# Side-chain changes in an antibody Fv designed against a putative amidoligase

An arginine on a loop of the target lay where the heavy and light chains of the antibody met, within reach of both. Around it, the site extended over a short strand and neighbouring helices. The target was a putative amidoligase enzyme from Eubacteriales, possibly a single domain of it, and the binder was an antibody Fv of 230 residues. Nothing here was measured: the structures and all effects on binding came from a prediction model and are at best plausible estimates.

Target sequence: MAIGIQDQYFGTEIEMTGITRQRAAEKVAELFGTRAVCDGGYYGIWSVTDQEGKKWKFMYDGSIYTERRERGRMVPAGREYSTEMVSPKLSYGEMGKLQEVVRCLRHHGAKVNASCG

Starting design: VH: QVQLVQSGAEVKKPGSSVKVSCKASGYTFTDHAINWVRQAPGQGLEWMGWIAIAFDATYYNPKFKGRVTITADKSTSTAYMELSSLRSEDTAVYYCARLSFHSDNNYWGQGTTVTVSS VL: DIVMTQSPDSLAVSLGERATINCRSSQSLQASDGNNFLEWYQQKPGQPPKLLIYKASNRASGVPDRFSGSGSGTDFTLTISSLQAEDVAVYYCFHVYQDPLTFGGGTKVEIK

Modelled complex:
């Protein structure tokens, strides 16, 4: 192993609305071929394990203006449509995985805002 | 409508390989994994492995590791399962399936009979 | 690997009577959210398996309400409250808790 090679890692927080927190987690679980699990309750955190055992979390974020899709239009929605997705620690070589997750979520109705960071 | 259509029946000699296809339609192929399950005559169901299409990531049941290869062709929306070094006990019906685990949105192919005989 | 043990191997039941099939897993199938990742399938000759029950107790769409699933952790039951002629089949439990996924050995249900 060469000394001085720097592996940089990043985590991402992505705010979304347009689909419920549960549906977002379940669609990402289907994308990975794994399971979505909630830690309970209406404001529970949904966790999805990827193929490498890393966890992707879907959490309530009270700062998000919530919307849902009705007949092709966005309308105000309840708290279940407020989602912050928190990725695991990712290497830069895993950027493609993050992009596929976001593409899948958008395809299934998520309105994704740029990360708050 | 979601549909999984498998390739036709095959008769193979011991020591050869078989490759079964599973053509998907009615959904975005890369958004779901494909599982493979087999069933020998008069026997139970046996899960073989899966592929997460978007990532070309596979998991194989350890019982089959080394003999099973699962692949996918995104351009034709087709998954494949190849079983090598065939033996008579590999005679079975082979199924592909899209499984949800969270809901009743499960879809199965019609099955492909593979007969291994000398 | 999680071992799935079904009992009985076969079962003969009179029309209109109750059929009970048991499934035991070698470890808990219950996730931290309380859901049990256990499914029940029905299979008739020459057909692919048909999902009856998911998450231990949720009836799949189109499945008659005489089918019910119960149990938690390591012990699960499929009940057919009033057996009909069309229910003659082999029934499998199937855990989807973690890889590798495994089926029970099956229970053949027949008319007495």
């Amino acid at each position: 192993m060469a000394i001085g090679i720097q592996d940089q890692y990043f985590g991402t927080e992505i705010e979304m609305t347009g689909i419920t927190r549960q549906r977002a987690a379940e669609k990402v679980a289907e994308l990975f071929g794994t399971r979505a699990v909630c830690d309970g309750g209406y404001y529970g955190i949904w966790s999805v394990t990827d193929q490498e055992g890393k966890k992707w979390k879907f959490m309530y974020d009270g700062s998000i203006y919530t919307e849902r899709r009705e007949r092709g239009r966005m309308v105000p929605a309840g708290r279940e449509y407020s989602t912050e997705m928190v990725s695991p620690k990712l290497s830069y070589g895993e950027m493609g995985k993050l992009q596929e997750v976001v593409r899948c979520l958008r395809h299934h109705g998520a309105k994704v805002n740029a990360s708050c960071g | 409508q979601v549909q999984l259509v498998q390739s036709g029946a095959e008769v193979k000699k011991p020591g050869s390989s078989v490759k079964v296809s599973c053509k998907a339609s009615g959904y975005t192929f890369t958004d779901h994994a494909i599982n493979w399950v087999r069933q020998a005559p008069g026997q139970g169901l046996e899960w073989m492995g899966w592929i997460a299409i978007a990532f070309d990531a596979t998991y194989y049941n350890p019982k089959f590791k080394g003999r099973v290869t699962i692949t996918a062709d995104k351009s034709t929306s087709t998954a494949y399962m190849e079983l090598s070094s065939l033996r008579s006990e590999d005679t079975a019906v082979y199924y592909c399936a899209r499984l949800s685990f969270h809901s009743d949105n499960n879809y199965w192919g019609q099955g492909t009979t593979v007969t291994v005989s000398s | 690997d999680i071992v799935m043990t079904q009992s009985p191997d076969s079962l003969a039941v009179s029309l209109g009577e109750r059929a009970t099939i048991n499934c035991r897993s070698s470890q808990s199938l219950q996730a931290s959210d309380g859901n049990n990742f256990l499914e029940w399938y029905q299979q008739k000759p020459g057909q692919p398996p048909k999902l009856l029950i998911y998450k231990a107790s949720n009836r799949a769409s189109g499945v008659p309400d005489r089918f019910s699933g119960s149990g938690s952790g390591t012990d699960f039951t499929l009940t057919i409250s009033s057996l009909q002629a069309e229910d003659v089949a082999v029934y499998y439990c199937f855990h989807v808790y973690q890889d590798p996924l495994t089926f029970g050995g099956g229970t053949k249900v027949e008319i007495k």

Residues are numbered sequentially along each chain, and antibody residues are labelled heavy or light.

In the starting model, target Arg35 lay against heavy Phe101, heavy His102 and light Phe37. It also formed a salt bridge with light Asp99 and a hydrogen bond with the backbone of light Val96. CDR-L1 met target Val37 and Cys38, while CDR-H1 and CDR-H2 faced the helices. Each variant was made from the best design so far and compared with it.

## Heavy His32Lys, Ser100Gln and Phe101Leu

Heavy His32Lys, Ser100Gln and Phe101Leu together sharply decreased predicted affinity. Heavy His32 had rested against target Glu30, which heavy Ser100 only grazed, and heavy Phe101 had lain against target Arg35. Lysine might have complemented the glutamate, but the variant also removed rings from the interface and lengthened a small side chain. It could not be placed reliably on the target, and no single change could be blamed.

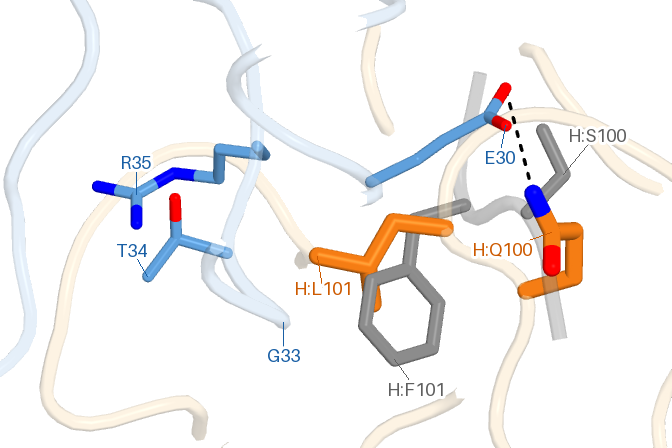
Heavy Phe101Leu and Ser100Gln are shown near target Glu30 and Arg35, with old side chains in gray, new ones in orange and target residues in blue. Here and below, any dashes link polar atoms that lie close in one sampled model; only those that persist from model to model count as bonds in the text.

## Heavy Phe101Gly

The calculation strongly disfavored heavy Phe101Gly. Glycine removed the ring that had met target Arg35, and the binding arrangement became uncertain. An aromatic face can stack against an arginine, so the loss of this surface, perhaps with added flexibility in CDR-H3, was a plausible cause.

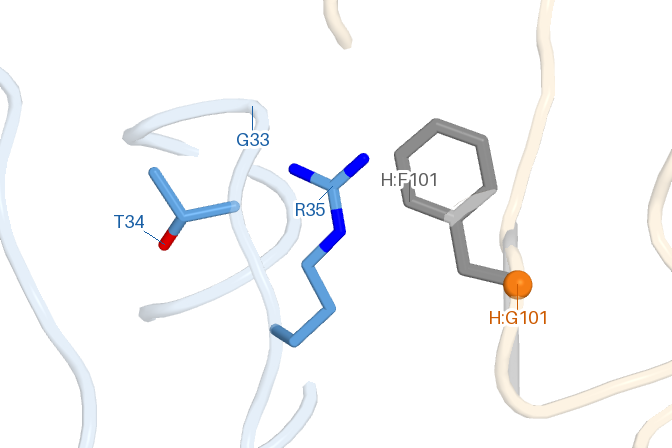
Heavy Phe101Gly, overlaid on the earlier pose, is shown with target Gly33, Thr34 and Arg35.

## Heavy Phe101Glu

Heavy Phe101Glu was predicted to be very harmful. A carboxylate could in principle have paired with target Arg35, yet no dependable complex emerged. The arginine already had an acidic partner in light Asp99, and another charge apparently could not replace the ring.

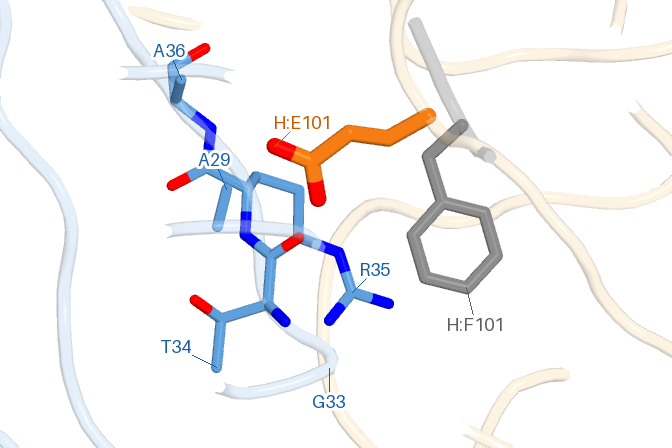
Heavy Phe101Glu, overlaid on the earlier pose, is shown with target Thr34, Arg35 and Ala36.

## Heavy Ser100Lys with light Val96Tyr and Leu101Tyr

Combining heavy Ser100Lys with light Val96Tyr and Leu101Tyr was predicted to destabilize the complex severely. Heavy Ser100 had been at the fringe of target Glu30. The backbone of light Val96 had hydrogen-bonded to target Arg35, which light Leu101 just brushed. All the replacements were larger and may have crowded this region, although the model was too uncertain to locate the problem.

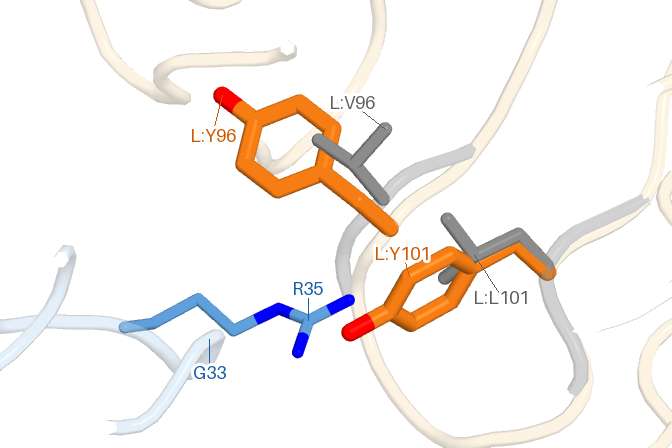
Light Leu101Tyr and Val96Tyr, overlaid on the earlier pose, are shown with target Gly33 and Arg35.

## Heavy Asp31Asn

Predicted affinity fell steeply with heavy Asp31Asn. The aspartate had formed a salt bridge with target Arg103 and a hydrogen bond with target His108, whereas the variant had no well-defined placement. Asparagine kept the shape but lacked the charge, and so presumably gave up the salt bridge without offering anything in exchange.

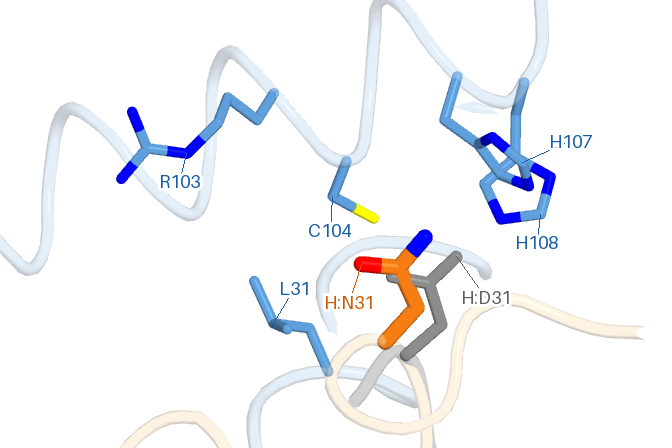
Heavy Asp31Asn is shown with target Arg103, Cys104, His107 and His108.

## Heavy Phe55Gly

Heavy Phe55Gly was heavily disfavored by the calculation. This CDR-H2 phenylalanine had nestled among target Leu31, Phe32, Lys97 and Glu100, where hydrophobic side chains and the aliphatic stems of charged ones offered a nonpolar surface. Without it the model found no convincing way to dock the Fv, which suggested that the ring served as an anchor.

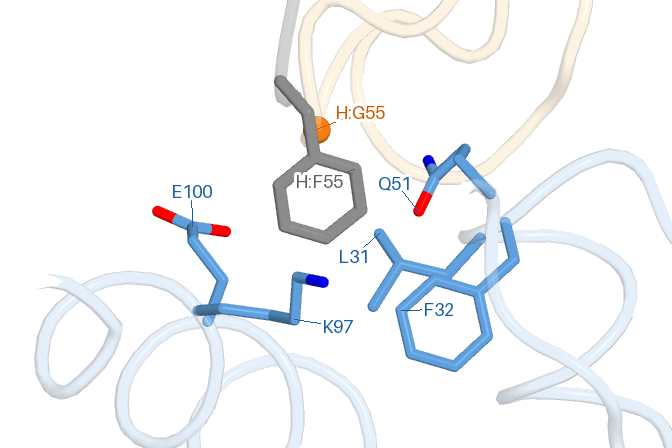
Heavy Phe55Gly, overlaid on the earlier pose, is shown with target Leu31, Phe32, Lys97 and Glu100.

## Heavy Ala52Phe

A large decrease in predicted affinity followed heavy Ala52Phe. The alanine had made only glancing contact with target Leu31, Phe32 and Gln51. Such light contact need not mean that there is space to fill. The ring was probably too large for the gap, though the modelled complex was not reliable enough to confirm a clash.

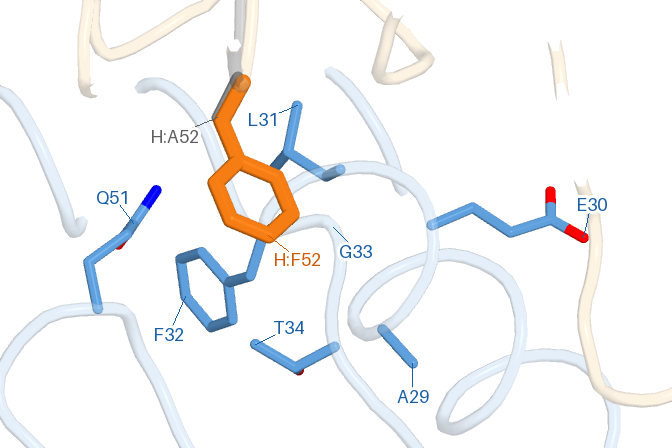
Heavy Ala52Phe, overlaid on the earlier pose, is shown with target Leu31, Phe32 and Gln51.

## Heavy Phe101Asp

Heavy Phe101Asp was predicted to destabilize the complex greatly. The ring against target Arg35 was lost, and no trustworthy arrangement took its place. Since both acids had now fared poorly, the length of the glutamate was unlikely to have been the only difficulty.

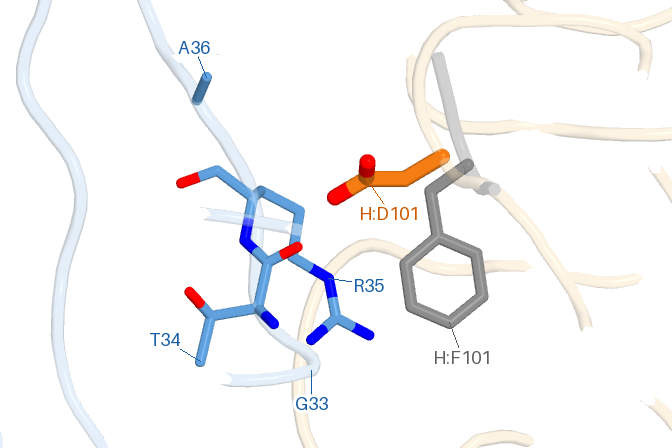
Heavy Phe101Asp, overlaid on the earlier pose, is shown with target Thr34, Arg35 and Ala36.

## Heavy Ala57Leu

Heavy Ala57Leu decreased predicted affinity, clearly but less drastically than the preceding changes. Alanine and leucine both lay against target Gln51, so the contacts did not explain the difference. The extra hydrophobic bulk may simply have had little to gain beside a polar loop residue.

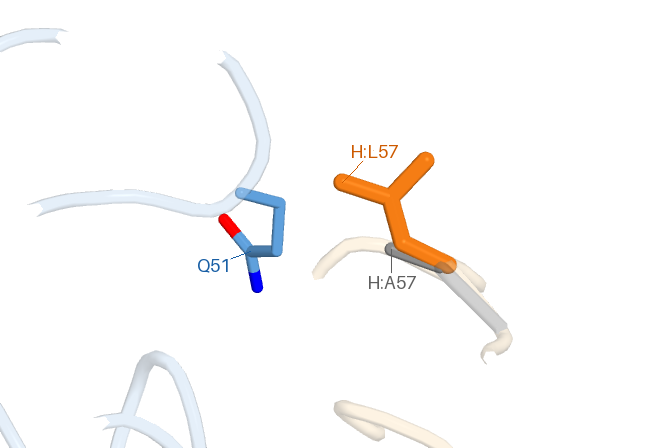
Heavy Ala57Leu is shown with target Gln51.

## Heavy Phe101Met

The calculation judged heavy Phe101Met very harmful. Methionine retained a sizeable nonpolar side chain at the position facing target Arg35, but the Fv again lacked a credible placement. Together with the glycine and acidic variants, this suggested that the flat aromatic face mattered more than hydrophobicity alone.

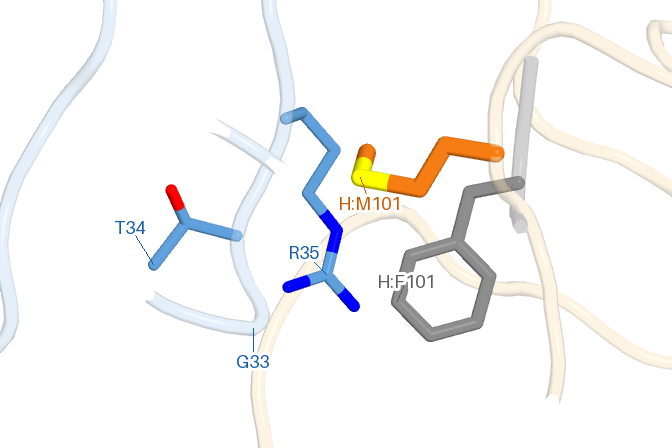
Heavy Phe101Met, overlaid on the earlier pose, is shown with target Gly33, Thr34 and Arg35.

## Heavy Asp31Tyr, Ala54Ser and Phe101Trp

Heavy Asp31Tyr, Ala54Ser and Phe101Trp jointly lowered predicted affinity by a wide margin. The variant gave up the aspartate that bonded to target Arg103 and His108, added a hydroxyl at the edge of target Leu31 and Glu100, and enlarged the ring beside target Arg35. Its new contacts could not be established, and the combination gave no verdict on any one change. The starting design remained the best design so far.

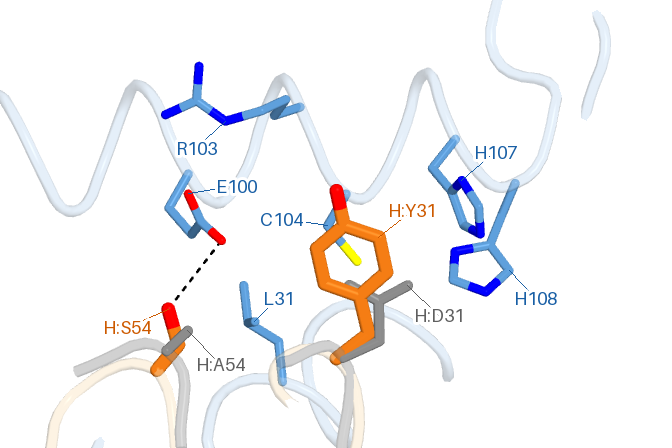
Heavy Asp31Tyr and Ala54Ser are shown with target Leu31, Glu100, Arg103 and His108.

## Heavy His102Asn

Heavy His102Asn increased predicted affinity. The histidine had touched target Glu26, Arg35 and Ala36 and hydrogen-bonded to the backbone of Ala36. Asparagine no longer lay against the arginine but preserved the other interactions, and heavy Ser100 now sat more closely against target Glu30. The smaller amide may have let CDR-H3 settle against the target while keeping its backbone hydrogen bond. This change was carried forward.

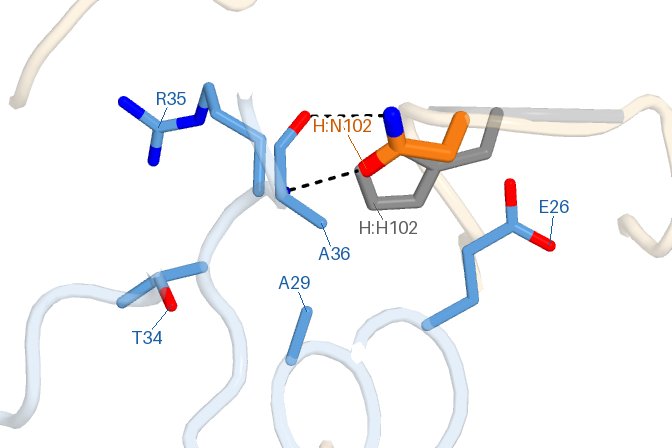
Heavy His102Asn is shown with target Glu26, Arg35 and Ala36.

## Heavy Asp31Phe

Heavy Asp31Phe was predicted to stabilize the complex. The salt bridge to target Arg103 and the hydrogen bond to target His108 disappeared, as did a hydrogen bond present in the best design so far between heavy Thr28 and target His107. In exchange, the ring lay against target Arg103, Cys104 and His107, while a main-chain hydrogen bond with target Leu31 persisted.

The charge was therefore dispensable, apparently provided that enough packing replaced it, which asparagine could not supply. Tyrosine had been tried only alongside other changes and did not contradict this reading. The phenylalanine was retained with heavy Asn102.

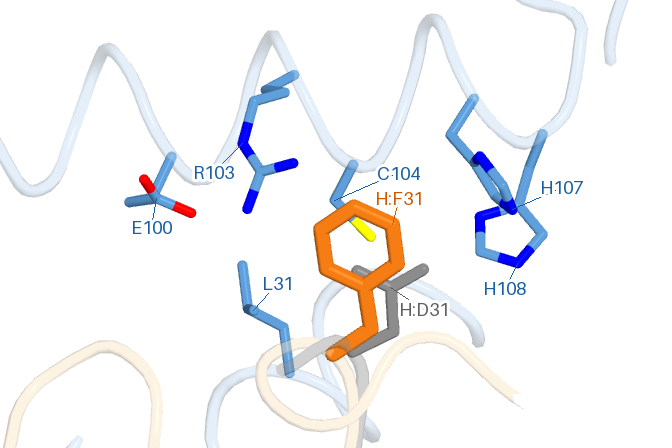
Heavy Asp31Phe is shown with target Leu31, Arg103, Cys104 and His107.

## Heavy His32Tyr, Phe101Tyr and Ser103Thr

The calculation favored the combination of heavy His32Tyr, Phe101Tyr and Ser103Thr. Heavy Tyr32 kept the contact with target Glu30 and added a hydrogen bond to target His108. Heavy Tyr101 still covered target Arg35 and also reached Thr34. Heavy Thr103 skimmed target Glu26 as well as Glu30, and heavy Thr28 regained its hydrogen bond to target His107.

Both tyrosines preserved a ring while extending its reach, a plausible source of the gain, but the individual contributions were not separated. All three changes joined the best design so far.

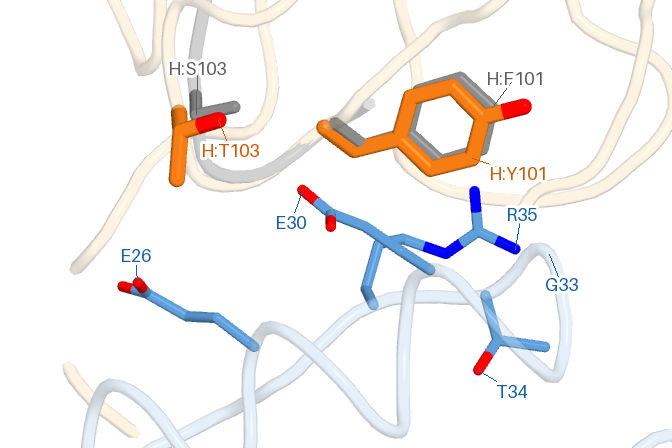
Heavy Phe101Tyr and Ser103Thr are shown with target Glu26, Glu30, Thr34 and Arg35.

## Heavy Thr28Leu and Ser100Lys with light Val96Tyr

Heavy Thr28Leu and Ser100Lys with light Val96Tyr were predicted to be very harmful. Heavy Leu28 touched target His107 but could not hydrogen-bond to it as threonine had. Heavy Lys100 stayed against target Glu30, but lost the hydrogen bond that serine had by then formed and brought its positive charge near target Lys27. Light Tyr96 only grazed target Arg35, without the earlier backbone hydrogen bond, and heavy Asn102 lost its packing against target Ala36. Lost hydrogen bonds and charge repulsion could both have contributed, and none of these changes was kept.

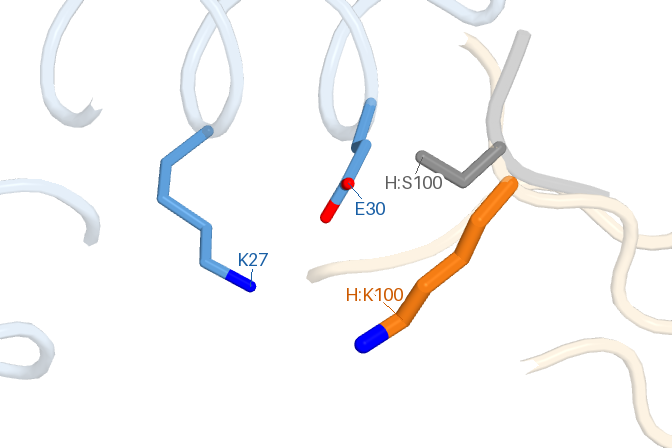
Heavy Ser100Lys is shown with target Lys27 and Glu30.

## The resulting design and the preferences of the site

The best design overall carried heavy Asp31Phe, His32Tyr, Phe101Tyr, His102Asn and Ser103Thr, with an unchanged light chain. Its predicted affinity was far higher than that of the starting design, and its interface was modelled with confidence.

Final design: VH: QVQLVQSGAEVKKPGSSVKVSCKASGYTFTFYAINWVRQAPGQGLEWMGWIAIAFDATYYNPKFKGRVTITADKSTSTAYMELSSLRSEDTAVYYCARLSYNTDNNYWGQGTTVTVSS VL: DIVMTQSPDSLAVSLGERATINCRSSQSLQASDGNNFLEWYQQKPGQPPKLLIYKASNRASGVPDRFSGSGSGTDFTLTISSLQAEDVAVYYCFHVYQDPLTFGGGTKVEIK

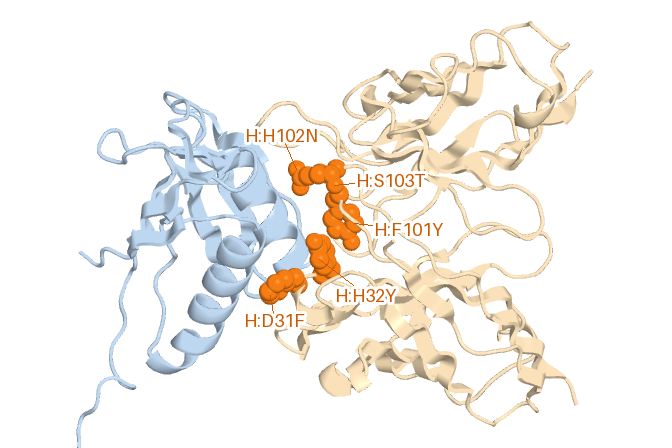
The final complex is shown with the target in pale blue, the binder in pale orange and the side chains that differ from the start as orange spheres.

The predictions favored an interface carried by aromatic heavy-chain residues: phenylalanine or tyrosine at 101 against target Arg35, phenylalanine at 55 among target Leu31, Phe32, Lys97 and Glu100, and phenylalanine at 31 against target Arg103, Cys104 and His107. Heavy Tyr32, bonded to target His108, was favored as part of a combination.

Compact polar side chains suited the positions around these rings. Heavy Asn102 was preferred to histidine at the backbone of target Ala36, while heavy Thr28 and Ser100 bonded to target His107 and Glu30. The light chain met target Val37, Cys38 and Asp39 through CDR-L1, and held target Arg35 with light Phe37 and the backbones of light Val96 and Tyr97.

The calculations argued against glycine, acids or methionine at heavy 101, removing the ring at heavy 55, asparagine at heavy 31, and added bulk at heavy 52 or 57. Longer side chains at heavy 100 and tyrosine at light 96 also called for caution, although they appeared only in disfavored combinations and were never tested alone.